Mutating an antibody Fv against a BadM/Rrf2 regulator

The target is a BadM/Rrf2-family transcriptional regulator from Nitrosococcus, or possibly one domain of it. Its site is a largely helical surface that mixes hydrophobic, polar and charged side chains.

Target sequence: MRFSNRPRYAISAMMNLALVKQQKSITLGDIAQLDNISVSYLEQIFASLRHHGLVEGIRGPGGGYHLTRAAEKITIAEIIAAVDKQPGKLNPLAIATNSVSEAERLWHDFSMRLYDFLNQITLADLARRWPHSHLGIKHGC

Starting Fv: VH: QVQLVQSGAEVKKPGASVKVSCKAFGYTFTDYSMHWVRQAPGQGLEWVGWIDPEKGETRYAQKFQGRVTMTRDTSISTAYMELSRLRSDDTAVYYCARLPSGKRGGFDSWGQGTMVTVSS VL: DIQMTQSPSSVSASVGDRVTIACQASQYIFIMLNWYQQRPGKAPQLLIYKADLLHSGVPSRFSGSGSGTDFTLTINSLQPEDFATYYCQQNAQKPLTFGGGTKLEIK

Predicted complex (target, then binder):
């Protein structure tokens, strides 16, 4: 089982956007400091998120990003799918023709069940349960 | 005012079928999935299955697979559950209940229940 | 399938008491746990969804907590109308499943 860090950082970055009040701007530089990752890596993540319509950039100097939908309408599965290449996905034709091993079929079934579970969890659910977990307790206080 | 109104009580013999209706009022019928839950006398709640009113997609609990059929008529905002080859242990109150489509909440509105009695 | 185990199966309490009802899922469900109240002869009514969100119109003496597999419904300062049967229910995975119920009786 291979898990990249991209989904984890994408979810954390999206939570930072969801937890920021509308009057406060948050930049990729701010998120990079909070999550202790490089700005250039975060730019790659946000390019994928923007391409999938989950975030939108703000024009101008000091611009950042905001969510394109309410946090209640963005699922964790959507975020993962936007930034992950979906390793281990099987060819639907190979599945239909029963041309994959039992181990490959088990892996596909597991992946689909995991996706279905995560697709029920919204960004708002995470933000409610773990407020300030990615902004740190010492944000301004 | 959201309301789910079910058809009246039914008495059936073993081996027969029953079809229970659930008419929705006060909301957009296709915005909520419709679920059926039963409760035998003095017992707990048991999920029977669900239907997506927009697409007509269904899923049933394994013990009812092959005996239950859920349908809907969107033109009159009504869902149906038909249970065939009835047995005495199918005696229960059958509820319809709605669940927000794409929303991960709970059953926020229930029908009044339909008593189905299967006399031996 | 996910089994939901409630405890206790019944509890006797007095008006004004604090009552706690436990619910355990057989596998991880994060916060996909709802609570219902059912009075005799009536349909269940939603109390709490997503483990701790109070449904509209439910008195604030009801609260929920937990995540993962262990969940709790708490009723602070019991009222006469709270004597009913309580069910937990998971909606993380179909088939949706309910706990066995907890009957709350007046002492």
């Amino acid at each position: 089982m291979r898990f990249s860090n991209r989904p984890r950082y994408a979810i954390s970055a999206m939570m930072n956007l969801a937890l920021v009040k509308q009057q406060k701007s948050i930049t990729l530089g701010d998120i990079a400091q909070l999550d202790n990752i490089s700005v250039s890596y975060l730019e790659q993540i946000f390019a994928s998120l923007r391409h999938h319509g989950l975030v939108e950039g703000i024009r101008g100097p000091g611009g950042g990003y905001h969510l394109t939908r309410a946090a209640e309408k963005i699922t964790i599965a959507e975020i993962i799918a936007a930034v992950d290449k979906q390793p281990g996905k099987l060819n639907p034709l190979a599945i239909a023709t029963n041309s994959v091993s039992e181990a490959e079929r088990l892996w596909h079934d597991f992946s689909m069940r995991l996706y279905d579970f995560l697709n029920q969890i919204t960004l708002a659910d995470l933000a409610r349960r773990w407020p300030h977990s990615h902004l740190g307790i010492k944000h301004g206080c | 005012q959201v309301q789910l109104v079910q058809s009246g009580a039914e008495v059936k013999k073993p081996g027969a079928s029953v079809k229970v209706s659930c008419k929705a009022f006060g909301y957009t019928f296709t915005d909520y999935s419709m679920h059926w839950v039963r409760q035998a006398p003095g017992q707990g709640l048991e999920w029977v299955g669900w239907i997506d009113p927009e697409k007509g997609e269904t899923r049933y609990a394994q013990k009812f697979q092959g005996r239950v059929t859920m349908t809907r008529d969107t033109s009159i905002s009504t869902a149906y559950m038909e249970l065939s080859r009835l047995r005495s242990d199918d005696t229960a109150v059958y509820y319809c209940a709605r669940l927000p489509s794409g929303k991960r909440g709970g059953f926020d509105s229930w029908g009044q229940g339909t008593m189905v009695t299967v006399s031996s | 399938d996910i089994q939901m185990t409630q405890s206790p199966s019944s509890v006797s309490a007095s008006v004004g008491d604090r009552v706690t009802i436990a619910c355990q899922a057989s596998q991880y469900i994060f916060i996909m746990l709802n609570w219902y109240q059912q009075r005799p002869g009536k349909a269940p009514q939603l109390l709490i969804y997503k483990a701790d969100l109070l449904h509209s119109g439910v008195p604030s003496r009801f609260s929920g907590s937990g995540s993962g597999t262990d969940f709790t419904l708490t009723i602070n300062s019991l009222q006469p109308e709270d004597f009913a049967t309580y069910y937990c229910q998971q909606n993380a995975q179909k088939p949706l499943t309910f706990g066995g119920g907890t009957k709350l009786e007046i002492k």

Numbering runs sequentially along each chain and follows no antibody convention. Binder residues are marked heavy-chain or light-chain, and the rest are the target's. Every structure and effect on binding here comes from computation, not experiment. Each mutant is built on and compared with the reference, the best design so far, which is initially the starting Fv.

1. Problem: Should light-chain p.Phe30Ile be a priority when choosing binders to make? Solution: No; predicted binding falls. In the reference, this CDR-L1 phenylalanine rests against the target's Ile121 and Leu126, whereas the mutant cannot be placed reliably. The smaller isoleucine may cover too little of that hydrophobic patch to anchor this particular design. The reference stays.

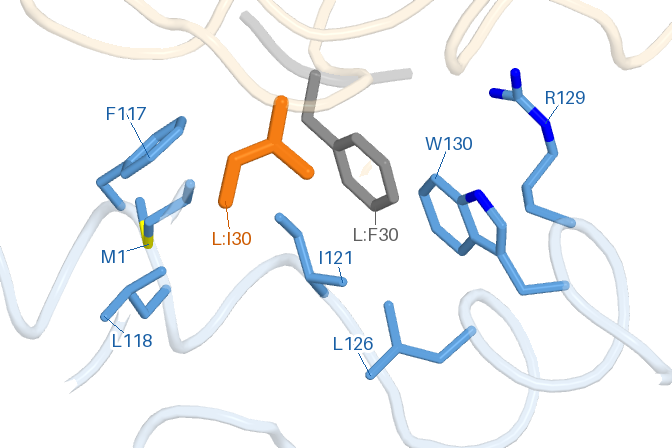
Light-chain p.Phe30Ile, with the old side chain gray, the new one orange and target residues, including Phe117, Ile121, Leu126 and Trp130, blue. In every panel, a dashed line is a polar contact in that particular model; only those that persist from model to model count as bonds in the text.

2. Problem: Do light-chain p.Phe30Arg, p.Met32Leu and p.Leu53Tyr improve or worsen binding? Solution: They are predicted to worsen it and are dropped. The original phenylalanine contacts target Ile121 and Leu126, the methionine Gln120 and Ile121, and the CDR-L2 leucine Arg128. The mutant has no dependable binding geometry. A charge facing hydrophobic residues is a plausible cost, but the mutations cannot be judged separately.

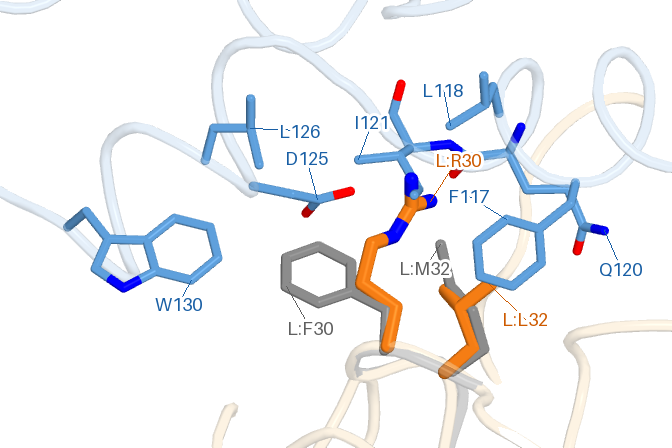
Light-chain p.Phe30Arg and p.Met32Leu, overlaid on the reference pose near target Gln120, Ile121 and Leu126.

3. Problem: Is there any binding penalty from light-chain p.Tyr28Phe with p.Asp52Thr? Solution: Yes, a penalty is predicted, so the reference stands. The CDR-L1 tyrosine lies against target Phe117, and the CDR-L2 aspartate forms salt bridges with Arg128 and Arg129. The mutant's contacts are uncertain. Phenylalanine keeps the ring while threonine gives up the charge, making the latter the likelier cause.

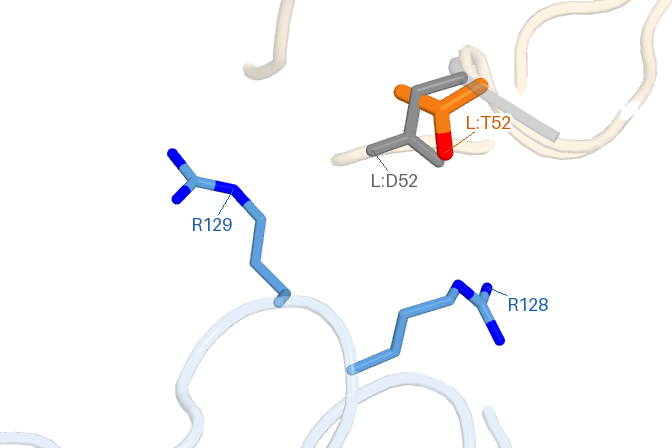
Light-chain p.Asp52Thr beside target Arg128 and Arg129.

4. Problem: Which way does affinity move with light-chain p.Ile29Tyr and p.Leu53Gln? Solution: Downward, in the prediction, and neither is kept. The CDR-L1 isoleucine only grazes target Phe117, while the leucine leans on Arg128. No convincing pose emerges for the mutant. A bulky tyrosine might distort its loop, or glutamine might suit the arginine's aliphatic stem less well.

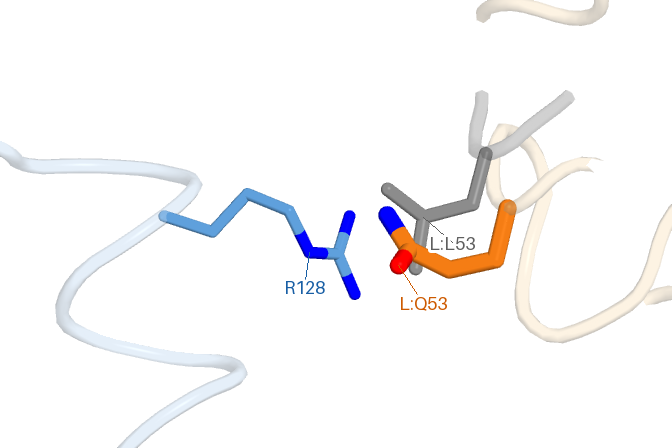
Light-chain p.Leu53Gln beside target Arg128.

5. Problem: Is light-chain p.Asp52Ser worth making? Solution: Probably not; binding is predicted to fall. Neutral serine cannot reproduce the aspartate's salt bridges to target Arg128 and Arg129, and the mutant's placement is unresolved. Because this mutation comes alone, it suggests more directly that the arginines favor a negative partner. The aspartate stays.

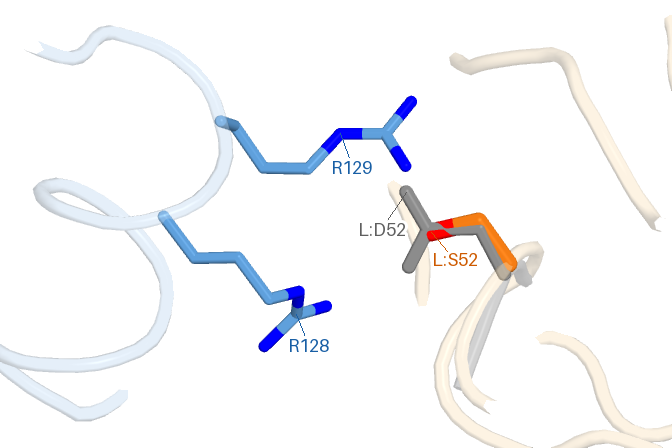
Light-chain p.Asp52Ser, overlaid on the reference pose beside target Arg128 and Arg129.

6. Problem: Does a mutant with light-chain p.Tyr28Leu, p.Ile31Phe and p.Leu53Val deserve priority? Solution: No, set it aside; computed binding drops. In the reference, the tyrosine meets target Phe117, the CDR-L1 isoleucine sits against Asp125 and Arg129, and the leucine touches Arg128. The replacements are all hydrophobic, so altered shape may be the trouble, but there is no trustworthy pose to show where.

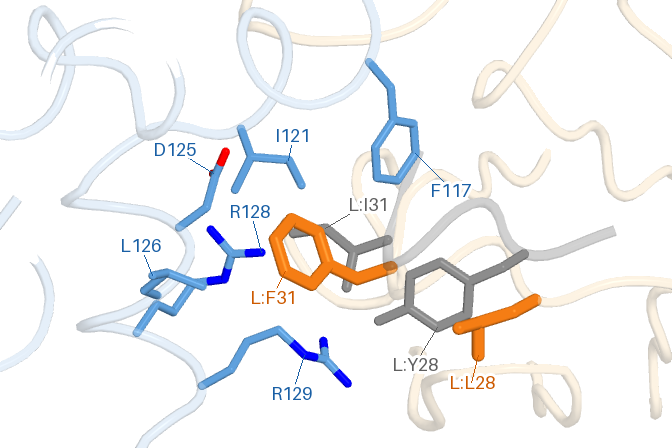
Light-chain p.Ile31Phe and p.Tyr28Leu near target Phe117, Asp125 and Arg129.

7. Problem: Is binding better or worse with heavy-chain p.Arg104Ala and light-chain p.Asp52Pro? Solution: Worse, as modelled, so the starting Fv remains the reference. Its CDR-H3 arginine hydrogen-bonds to the backbone of target Asn119, and its aspartate pairs with Arg128 and Arg129. Neither new side chain can do the same, and proline may also strain CDR-L2. The mutant's position is unclear, as is each mutation's share of the loss.

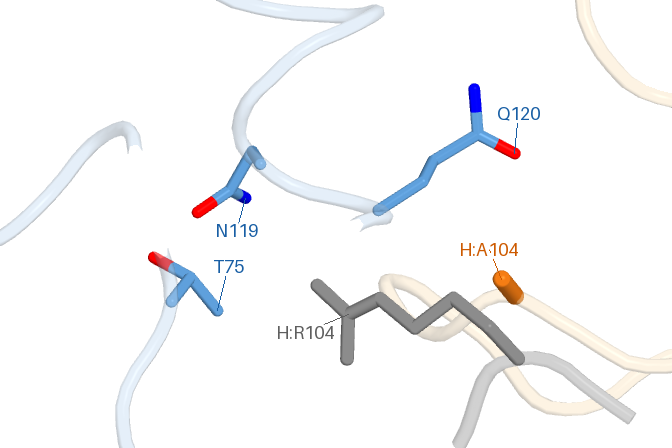
Heavy-chain p.Arg104Ala near target Thr75, Asn119 and Gln120.

8. Problem: Do heavy-chain p.Lys103Asn and light-chain p.Ile29Leu carry any binding penalty? Solution: None; they bring a large predicted bonus, and this mutant becomes the reference. The CDR-H3 lysine has no stable target contact, whereas asparagine settles against Gln120. The leucine only brushes Phe117, like the isoleucine before it, and light-chain Met32 loses its packing with target Ile121. A short, neutral amide may fit beside Gln120 better than a long, charged side chain, although leucine could also help by reshaping CDR-L1.

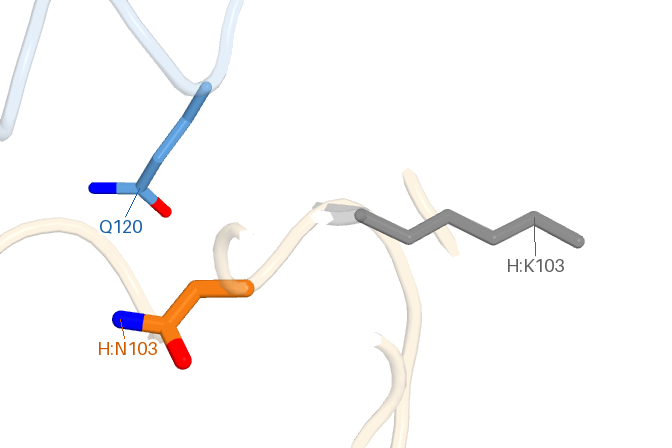
Heavy-chain p.Lys103Asn beside target Gln120, with the previous binder overlaid on the new pose.

9. Problem: In which direction does light-chain p.Asn91Gln shift affinity? Solution: Upward, by prediction, and the mutation joins the reference. This CDR-L3 position keeps its backbone hydrogen bond with target Gln120 and adds a further hydrogen bond to that residue. Glutamine's extra methylene probably brings its amide within reach. Elsewhere, light-chain Lys50 gains a hydrogen bond to the Gln120 backbone, while light-chain Tyr28 stops packing against target Phe117.

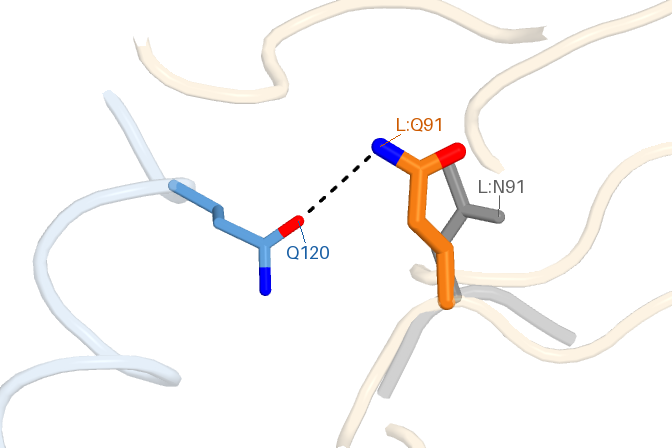
Light-chain p.Asn91Gln beside target Gln120.

10. Problem: Are light-chain p.Lys50Asp and p.Ala51Gln worth adding? Solution: Probably not; binding is predicted to fall sharply, and the reference holds. The CDR-L2 lysine lies against target Asp125, forms a salt bridge with it and hydrogen-bonds to the Gln120 backbone. The alanine hardly reaches Arg129. The mutant finds no reliable pose, plausibly because aspartate repels Asp125, though the larger glutamine may contribute.

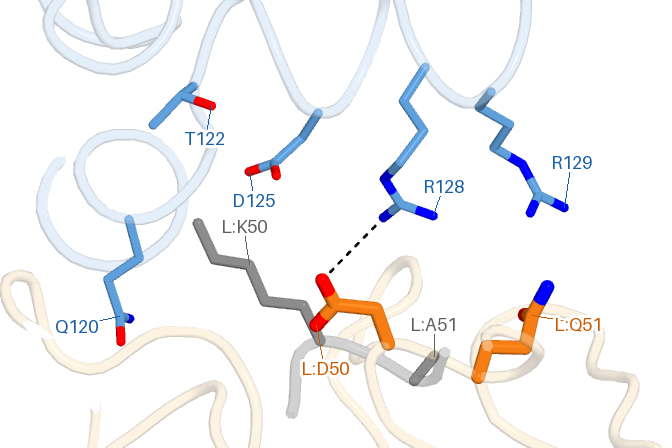
Light-chain p.Lys50Asp and p.Ala51Gln near target Gln120, Asp125 and Arg129.

11. Problem: Should light-chain p.Lys50Thr with p.Gln91Pro be prioritized? Solution: No; modelled binding falls steeply, and both are discarded. Threonine lacks the lysine's charge for target Asp125 and its reach toward the Gln120 backbone. Proline removes the amide side chain beside Gln120 and may bend CDR-L3. Either could account for the loss, and the mutant's contacts cannot be assigned with confidence.

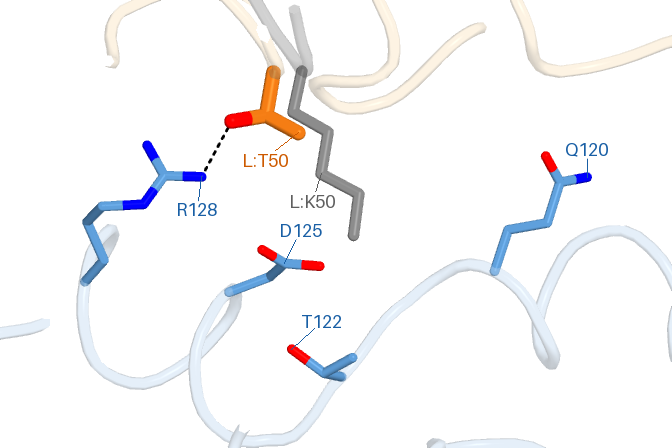
Light-chain p.Lys50Thr near target Gln120, Thr122, Asp125 and Arg128.

12. Problem: Do light-chain p.Ile31Gln and p.Asp52Trp strengthen or weaken binding? Solution: They are expected to weaken it greatly, so the reference is unchanged. The isoleucine against target Asp125 and Arg129 becomes polar, and the aspartate paired with Arg128 and Arg129 becomes a bulky, neutral aromatic. No credible pose results. Lost charge pairing would fit the earlier replacements of this aspartate, but neither mutation is isolated here.

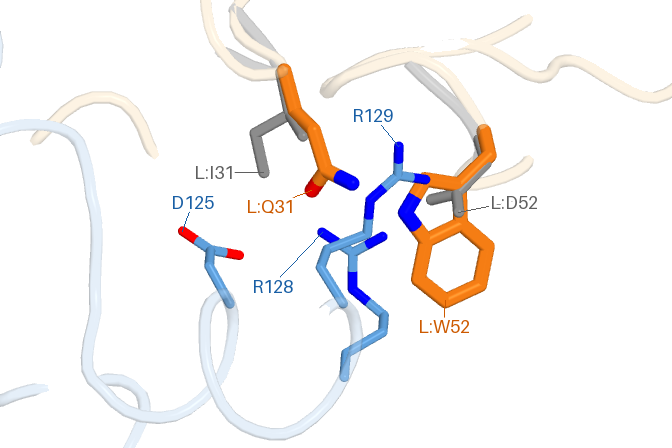
Light-chain p.Asp52Trp and p.Ile31Gln, overlaid on the reference pose near target Asp125, Arg128 and Arg129.

13. Problem: Is there any cost to binding from heavy-chain p.Asn103Gln and p.Arg104Lys with light-chain p.Gln93Phe? Solution: None; a gain is predicted, and all three enter the reference. Heavy-chain residue 103 moves its packing from target Gln120 to Thr75 and Thr122. Heavy-chain Arg104 by now only skims the target, and lysine there makes no lasting contact. In CDR-L3, a glutamine that scarcely meets target Arg113 gives way to a ring lying against Arg113 and Phe117. Aromatic rings suit both partners, which may explain the gain, but the credit belongs to the set.

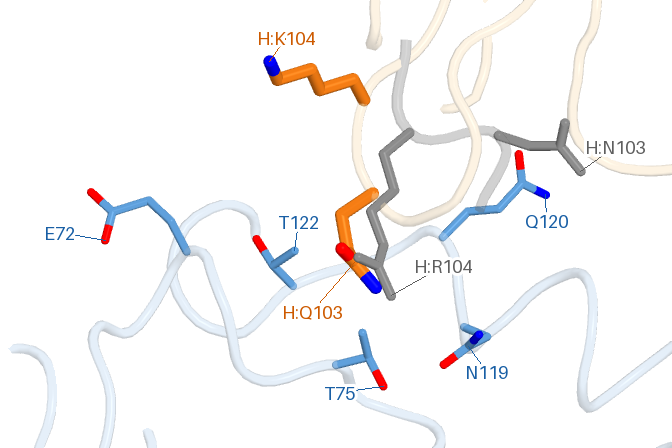
Heavy-chain p.Asn103Gln and p.Arg104Lys near target Thr75, Gln120 and Thr122, with the previous binder overlaid on the new pose.

14. Problem: Is it worth combining light-chain p.Phe30Ile and p.Lys94Arg? Solution: Not for binding; little change is expected, and the reference stays. The phenylalanine contacts target Ile121, Leu126 and Trp130, whereas isoleucine contacts Phe117 and Ile121. The CDR-L3 arginine keeps the lysine's backbone hydrogen bond with Arg113 and adds a salt bridge to Asp116. Light-chain Met32 regains target Ile121, while light-chain Lys50 loses a backbone hydrogen bond with target Arg128. The new salt bridge may offset the cost of isoleucine seen in mutant 1, or this interface may simply tolerate it better.

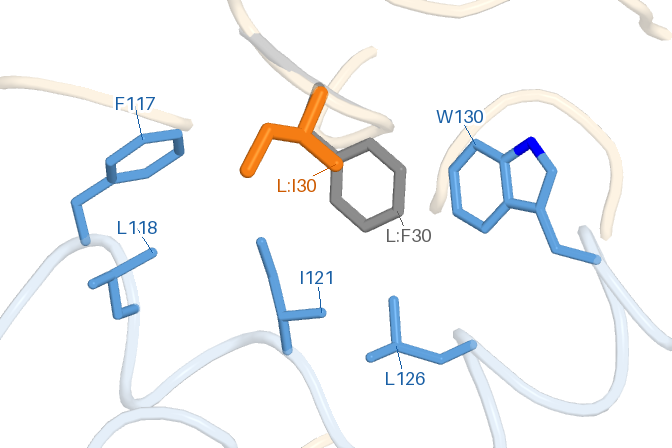
Light-chain p.Phe30Ile among target Phe117, Ile121, Leu126 and Trp130.

15. Problem: Is light-chain p.Lys50Asn a worthwhile change? Solution: Probably not; a large drop in binding is predicted, and lysine is retained. Its salt bridge and packing with target Asp125 disappear, as do its hydrogen bonds with Gln120 and Arg128. Asparagine makes only glancing contact with Asp125, Arg128 and Arg129. Heavy-chain Gln103 also loses target Thr122, light-chain Gln91 a hydrogen bond to Gln120, and light-chain Phe93 its hold on Arg113. Regained contacts from light-chain Tyr28 to target Phe117 and light-chain Ala92 to target Gln120 do not compensate. The lysine's length and charge appear to help seat the wider interface.

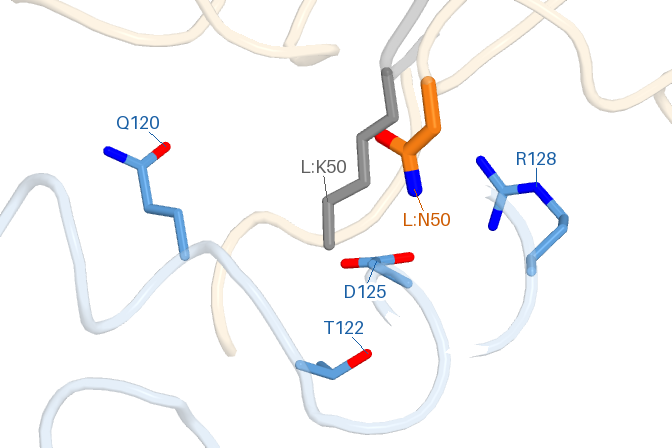
Light-chain p.Lys50Asn near target Gln120, Thr122, Asp125 and Arg128.

The best design overall is mutant 13, which carries heavy-chain p.Lys103Gln and p.Arg104Lys and light-chain p.Ile29Leu, p.Asn91Gln and p.Gln93Phe. It is predicted to bind far better than the starting Fv, and its interface is modelled with moderate confidence.

Final Fv: VH: QVQLVQSGAEVKKPGASVKVSCKAFGYTFTDYSMHWVRQAPGQGLEWVGWIDPEKGETRYAQKFQGRVTMTRDTSISTAYMELSRLRSDDTAVYYCARLPSGQKGGFDSWGQGTMVTVSS VL: DIQMTQSPSSVSASVGDRVTIACQASQYLFIMLNWYQQRPGKAPQLLIYKADLLHSGVPSRFSGSGSGTDFTLTINSLQPEDFATYYCQQQAFKPLTFGGGTKLEIK

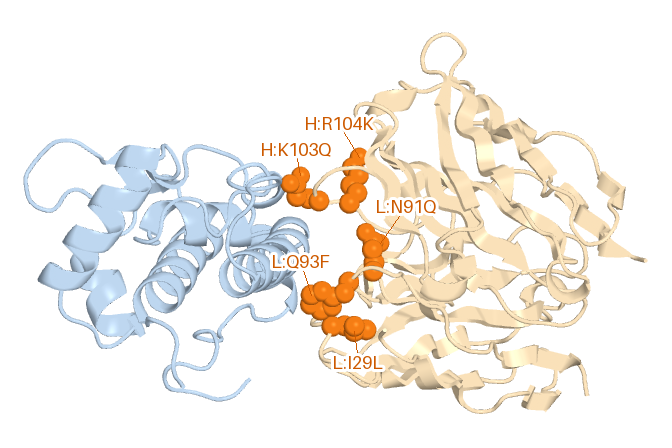
The final complex, with the target pale blue, the binder pale orange and side chains that differ from the start as orange spheres.

Against this target, the predictions favor an interface carried mainly by the light chain, with complementary charges in CDR-L2: a long, positive light-chain Lys50 for target Asp125, and a negative light-chain Asp52 for target Arg128 and Arg129. They also favor an amide long enough to hydrogen-bond with target Gln120, as light-chain Gln91 does. Single mutations support each of these preferences.

With less certainty, they favor hydrophobic side chains at light-chain positions 30 to 32 and 53, along the target surface from Phe117 to Trp130. Phenylalanine is the safer choice at light-chain position 30, although isoleucine is tolerated in one combination. Combined mutations also point to an aromatic ring at light-chain position 93 for target Arg113 and Phe117, and a neutral amide at heavy-chain position 103. Above all, the predictions argue against removing or reversing the charge of light-chain Lys50, or neutralizing light-chain Asp52.